Biochemist: What surface does this minibinder cover on its target, a DUF3013 domain-containing protein from Ligilactobacillus?

Target: MKKQSLIDYLDDGVQNLDFDGTLAWNWLKHERAFELEMEFYVENQNGHKIIDLDDTESVEPIITFDDAILLYDQTKPFDFDQEDYLVTLGFNGKKGWTKGKTDAFLDVLQDTLDNGESDLLDFVSDDSIQTFNLKWDEVEFQKQLEARKDETQQLNYPKF

Starting binder: VRLDLTPRERRRERRAEGGDLARVHGQIVAADLTPEEIEEFKAERREIVREQLEEQQRAQEEAQ

Backbone model:
């Protein structure tokens, strides 16, 4: 029987999400981490000048908005800036995650993407809305973890 | 492709190449906000991240 690794399950999972933008995993093998890059594409309908976290300004007619999620080995953490990420989540070395935790992550991610697309459209189309960011619902994630705690199949991190 | 870079480092490389002027990250605001309003919004992400980590640690301790 072929074992399914954590990254294979995650890659398949994000490819099956309902999202019009781009989702891509980056495997930081030296750091024992996975980064999910999320890219949204939206028309800047009002042509407003906008500023991001790095003080980048844009007036372009098409905006690429991006954010990232980090999954890291909590048994050997590396030095990273948490502000680079929407959320950071640990896994336990080679054990990786359970199927339950991974499915909980994908469910909350789908909601994050859905709400993000709606909120980004509101930001670019409504002059009274002056800020935008993605929102990860950590409370719902913890609730989903508890609801799925009997889904115990391990999705392992590949050997290092 | 530079798979060993952080998101911030990749953004810096894309901007240095000159082709990424329409790309924005993490939080965006209308530029007509005051500097104080912009800094307040940027501080919200830092606080949200801190609260997430505290909740994750609390949940992990309860599971033990």
């Amino acid at each position: 029987m072929k074992k399914q690794s954590l990254i294979d399950y995650l890659d398949d999972g994000v490819q099956n999400l309902d999202f019009d933008g781009t989702l891509a995993w980056n495997w930081l093998k030296h750091e024992r981490a996975f980064e999910l890059e999320m890219e949204f594409y939206v028309e800047n309908q009002n042509g407003h000048k906008i500023i991001d976290l790095d003080d980048t300004e844009s007036v372009e007619p098409i905006i690429t908005f991006d954010d990232a999620i980090l999954l890291y080995d909590q048994t050997k953490p590396f030095d990273f800036d948490q502000e680079d990420y929407l959320v950071t989540l640990g896994f336990n070395g080679k054990k990786g995650w359970t199927k339950g935790k991974t499915d909980a992550f994908l469910d909350v991610l789908q909601d994050t993407l859905d709400n993000g697309e709606s909120d980004l459209l509101d930001f670019v189309s409504d002059d009274s809305i002056q800020t935008f960011n993605l929102k990860w619902d950590e409370v719902e994630f913890q609730k989903q973890l508890e609801a799925r705690k009997d889904e115990t199949q391990q999705l392992n991190y590949p050997k290092f | 492709v530079r798979l060993d870079l952080t998101p911030r480092e990749r953004r810096r490389e894309r901007r240095a190449e000159g082709g990424d002027l329409a790309r924005v990250h993490g939080q965006i605001v209308a530029a007509d906000l005051t500097p104080e309003e912009i800094e307040e919004f940027k501080a919200e992400r830092r606080e949200i991240v801190r609260e997430q980590l505290e909740e994750q640690q609390r949940a992990q301790e309860e599971a033990q």

Structural biologist: A largely acidic surface with exposed strand edges and hydrophobic patches. Two short binder strands pair with those edges, flanked by arginine-bearing helices. Every structure and outcome here is computed rather than measured.

Biochemist: Would the G26F, I28K, D32N variant outcompete the starting design?

Structural biologist: No, it is predicted to lose heavily. Binder I28 sits against target I50, F65, F123 and F132, probably poor company for a charged lysine. The variant has no reliable pose, though, and the other substitutions may share the blame.

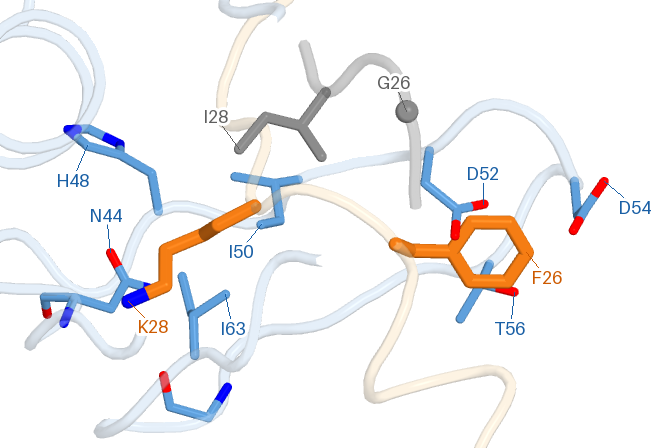
I28K and G26F on the earlier pose near target I50 and D52, with old side chains gray, new ones orange and target residues blue. Only one of the repeated predictions is pictured each time, with dashes for its possible hydrogen bonds; the text goes by what most predictions agree on, which may be fewer bonds.

Biochemist: Do I28M, I38W and Q56R strengthen or weaken the complex?

Structural biologist: They weaken it greatly in the prediction. They alter that same hydrophobic anchor, a residue grazing target I51, and one hydrogen-bonded to target T88's backbone. Without a dependable pose, the cause stays open.

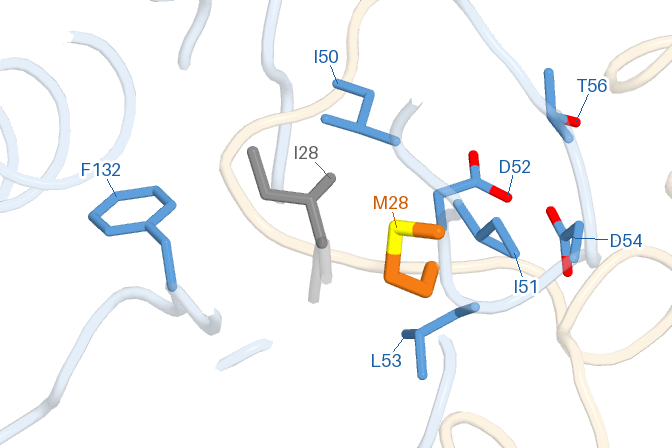
I28M on the earlier pose, near target I50 and F132.

Biochemist: How would D4L, A31V and L53F change engagement?

Structural biologist: They weaken predicted engagement. Binder D4 skims target L28, binder L53 meets target Q82, and binder A31 nestles against target K49 and I51. Valine might crowd that spot, but the new placement is uncertain.

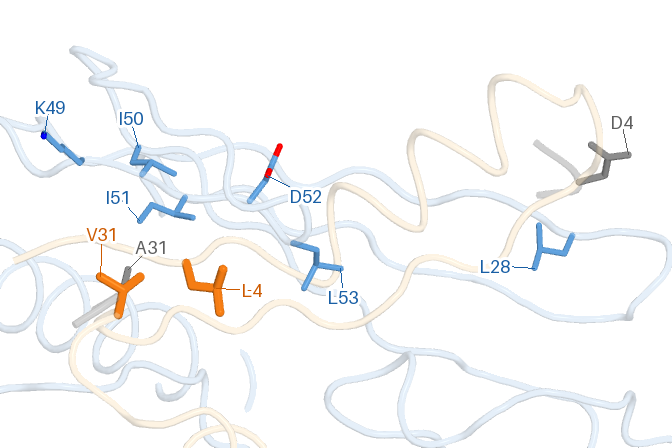
A31V and D4L with target L28, K49 and I51.

Biochemist: Would Q27L be preferred over the starting design?

Structural biologist: Yes, it is predicted to bind better and becomes the best design so far. Leucine keeps the backbone hydrogen bond and packing with target L53 and also reaches target N133. A nonpolar side chain probably suits that leucine neighbour better.

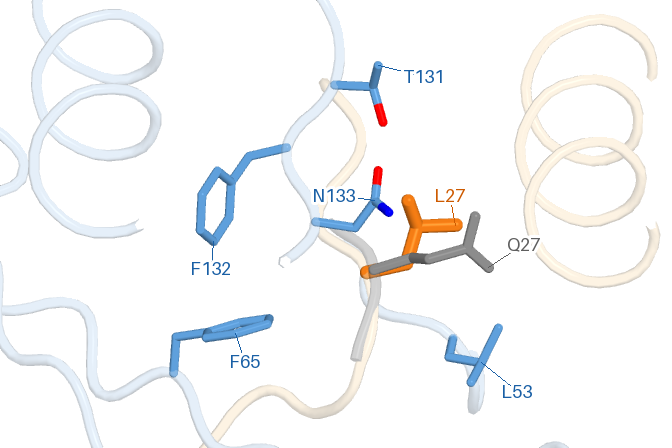
Q27L with target L53 and N133.

Biochemist: Quick check on R15K, R23E and A31S: gain, loss, or wash?

Structural biologist: A large predicted loss, with no trustworthy pose. Binder R15 and R23 form salt bridges with target D52 and E39, so glutamate at 23 plausibly brings repulsion. Serine also adds polarity beside target I50 and I51.

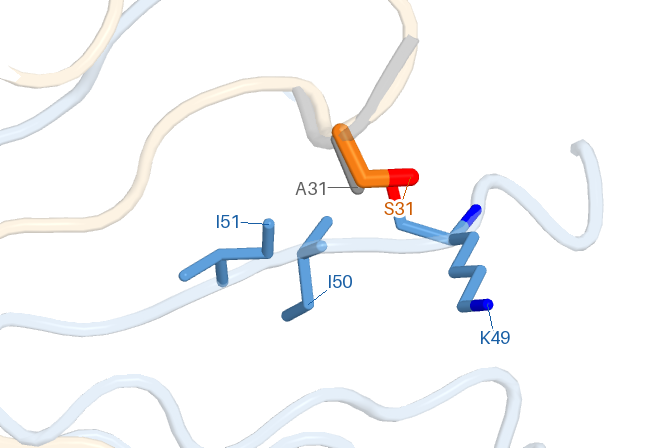
A31S with target K49, I50 and I51.

Biochemist: Would L3E, P7N and I48E outcompete the best design so far?

Structural biologist: Yes, the predictions suggest so, and all three carry forward. Binder position 48, previously without a steady partner, now forms a salt bridge with target K135 and a hydrogen bond to N133. Position 7 trades target Y85 for E35 and A68, while binder E3 just brushes target N26. The charge pair may help, but it isn't isolated.

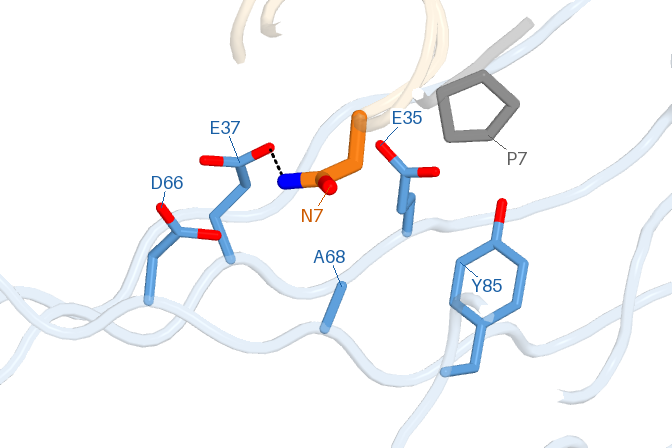
P7N with target E35, A68 and Y85.

Biochemist: Does V24I strengthen or weaken the complex?

Structural biologist: It is predicted to weaken it sharply. Valine fits against target I50, D52 and F65. Isoleucine exchanges F65 for T56 and S58, and binder H25 and L27 lose their backbone bonds to target L53. One extra carbon apparently disturbs the neighbouring backbone pairing.

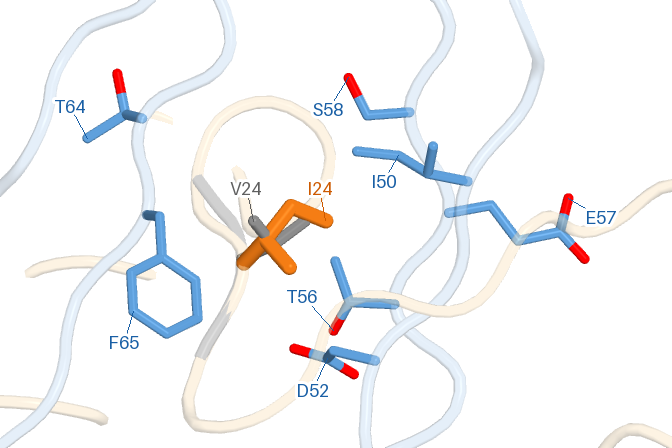
V24I with target I50, T56, S58 and F65.

Biochemist: How would L21A, A22R and Q52V change engagement?

Structural biologist: They strengthen modelled engagement, and all are kept. Binder positions 21 and 22 retain their contacts, but arginine now lies against target E60, plausibly a favorable charge match. Position 52 leaves target L86, V87 and W136 for E138, and binder R45 gains a salt bridge with target D67. The credit belongs to the set.

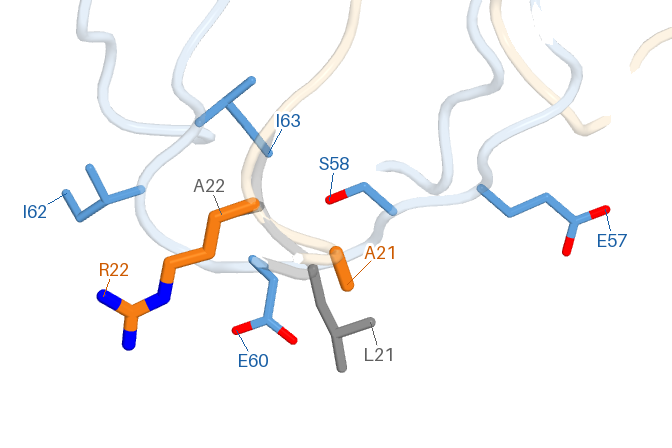
A22R and L21A with target S58 and E60.

Biochemist: Would V52A be preferred over the best design so far?

Structural biologist: No, their predicted binding is about equal, so valine stays. Alanine still touches target E138, suggesting that valine's extra bulk adds little.

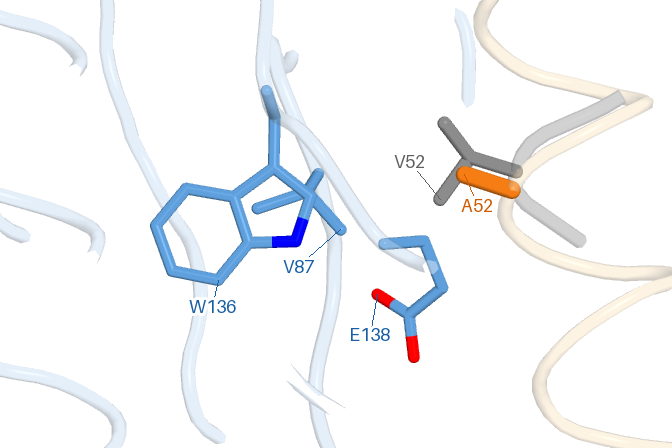
V52A with target V87, W136 and E138.

Biochemist: And A31G: gain, loss, or wash?

Structural biologist: A large computed loss. Alanine rests against target K49, I50 and I51 and pairs with K49's backbone. Glycine holds none of this, and the binder shifts. The methyl group probably supplies both packing and backbone restraint.

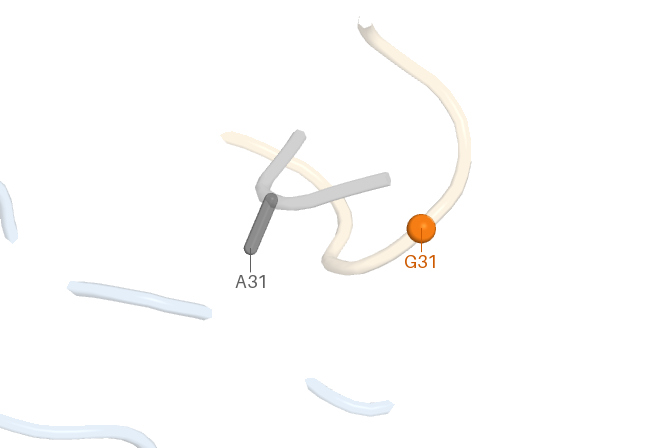
A31G, with the old binder laid onto the new pose.

Biochemist: Would R10E, R11I and I38V outcompete the best design so far?

Structural biologist: No, that variant is expected to lose. The arginines' salt bridges to target E35, E37, D54 and D84 disappear, and the shorter valine loses target I51. Poorer charge matching and lost packing could both contribute.

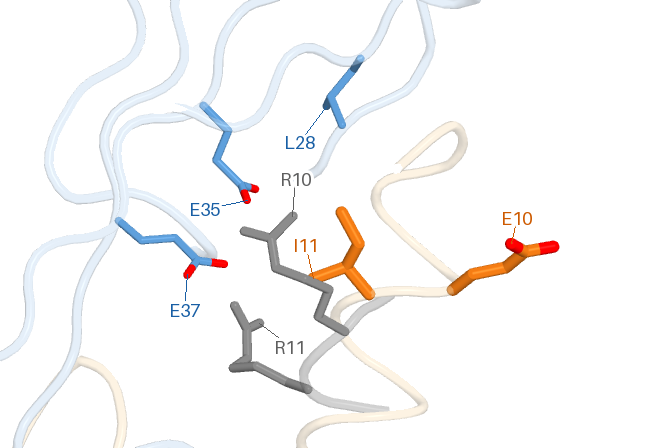
R11I and R10E near target L28, E35 and E37, with the old binder laid onto the new pose.

Biochemist: Does L53F alone strengthen or weaken the complex?

Structural biologist: It weakens the modelled complex. Phenylalanine keeps target Q82 and adds F80, but binder N7 and A21 lose hydrogen bonds to target E37 and S58. Accommodating the ring may cost contacts elsewhere.

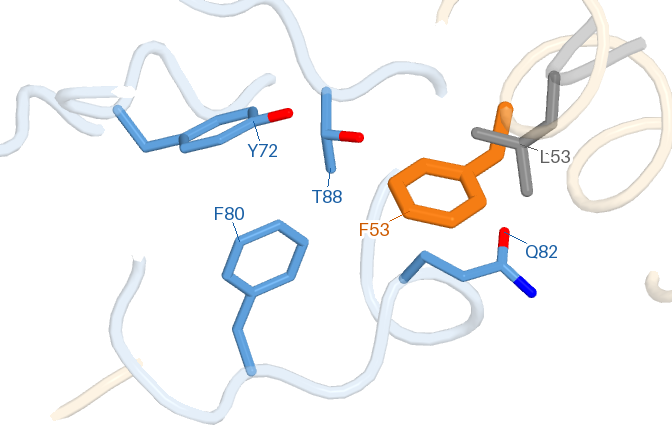
Binder L53F with target F80 and Q82.

Biochemist: How would V24Y, V29K and A31D change engagement?

Structural biologist: They weaken predicted engagement, and the binder sits differently. Position 24 abandons backbone pairing with target T64 and D66, position 29 switches from target I51 to Q130, and the aspartate bonds to target H48. The new contacts apparently don't repay the lost pairing.

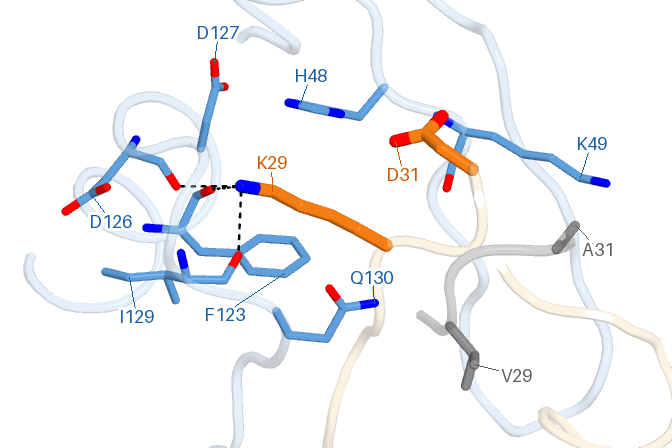
V29K and A31D near target H48, K49 and Q130, with the old binder laid onto the new pose.

Biochemist: Would T6H, A31L and V49H be preferred?

Structural biologist: No, the best design so far is predicted to bind far better. The pose shifts, binder H6 has no steady partner, and H49 moves from target Q82 to E83, Y85 and L86. Leucine at 31 only grazes target K49, losing the backbone bond, perhaps because it is too large.

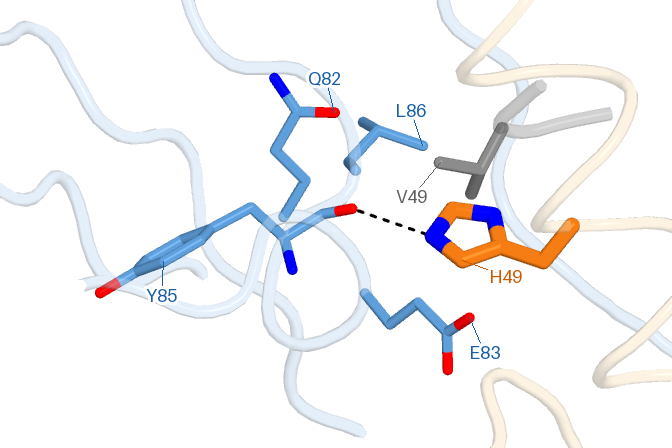
V49H with target Q82, E83 and L86.

Biochemist: Quick check on V24Y, L27W and A31W: gain, loss, or wash?

Structural biologist: A large predicted loss. All three aromatics keep their backbone bonds and reach additional target residues, so local contacts don't explain it. The bulk may displace the first helix, where binder N7 and R10 lose bonds to target E37 and E35.

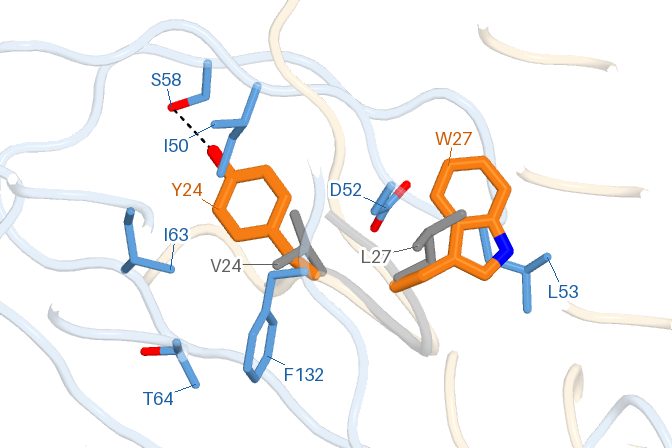
V24Y and L27W with target I50, L53 and S58.

Biochemist: Would D4Y, V24K and V29F outcompete the best design so far?

Structural biologist: No, they are expected to lose badly, and no clear pose emerges. Binder D4 is peripheral, but V24 and V29 both pair with target strands. Lysine facing target I50 and F65 is one plausible problem.

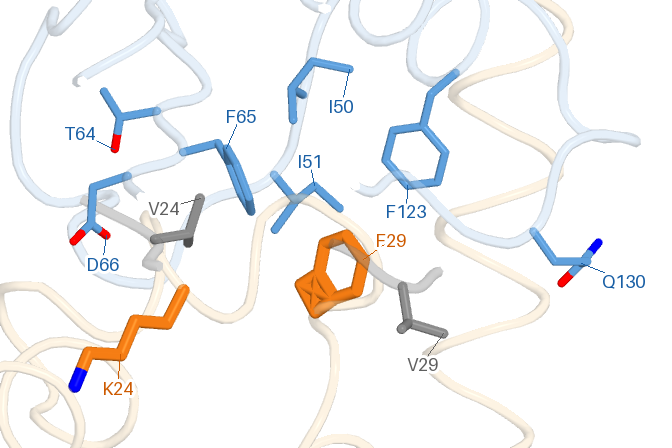
V24K and V29F with target I50, I51 and F65.

Biochemist: Do D4L, A31D and F41I strengthen or weaken the complex?

Structural biologist: They greatly weaken it in the prediction, and the pose changes. Binder L4 finds no steady contact, position 31 leaves target I50 and I51 for H48, and position 41 loses target Q130 and T131. Both the added charge and the missing ring could matter.

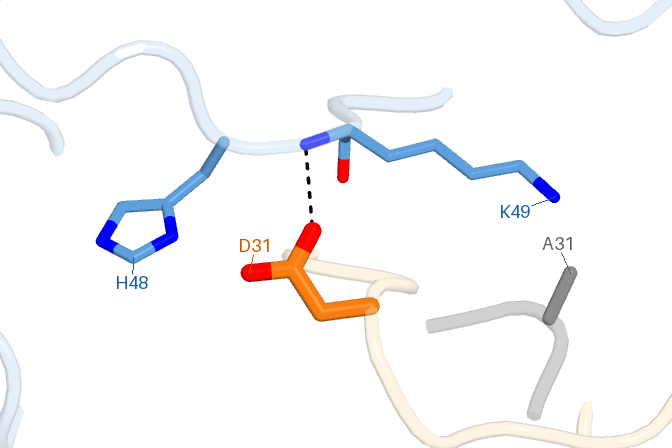
A31D near target H48 and K49, with the old binder laid onto the new pose.

Biochemist: Which design comes out best overall?

Structural biologist: The one carrying L3E, P7N, L21A, A22R, Q27L, I48E and Q52V. It is predicted to bind far better than the start, with a confidently modelled interface.

Final binder: VREDLTNRERRRERRAEGGDARRVHGLIVAADLTPEEIEEFKAERREEVREVLEEQQRAQEEAQ

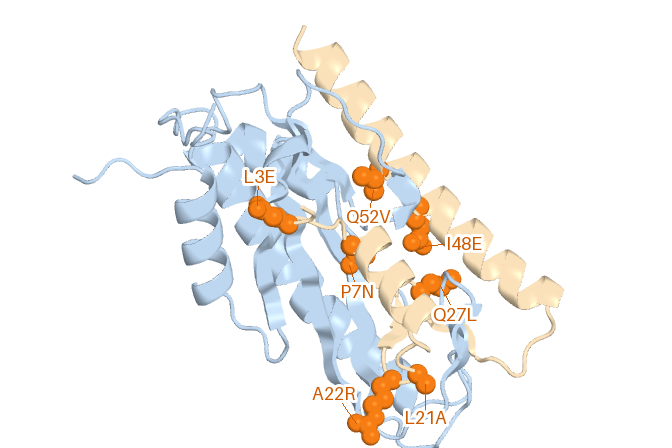
The final complex, with the target pale blue, the binder pale orange and substituted side chains as orange spheres.

Biochemist: So what does this target want from a binder?

Structural biologist: The predictions favor backbone pairing along binder positions 22 to 31, supported by closely fitted nonpolar side chains. Single substitutions support valine at 24, leucine at 27 and alanine at 31. Isoleucine at 28 also appears important, although it only changes alongside other residues.

Around that core, they favor arginines at binder positions 10, 11, 22 and 23 facing target acids, and glutamate at 48 facing target K135, all on evidence from grouped substitutions. Binder position 52 accepts valine or alanine. They disfavor extra bulk at binder 24 and 53, glycine at 31, and combinations that enlarge 31, put charge at 24, 28 or 31, or strip the arginine salt bridges.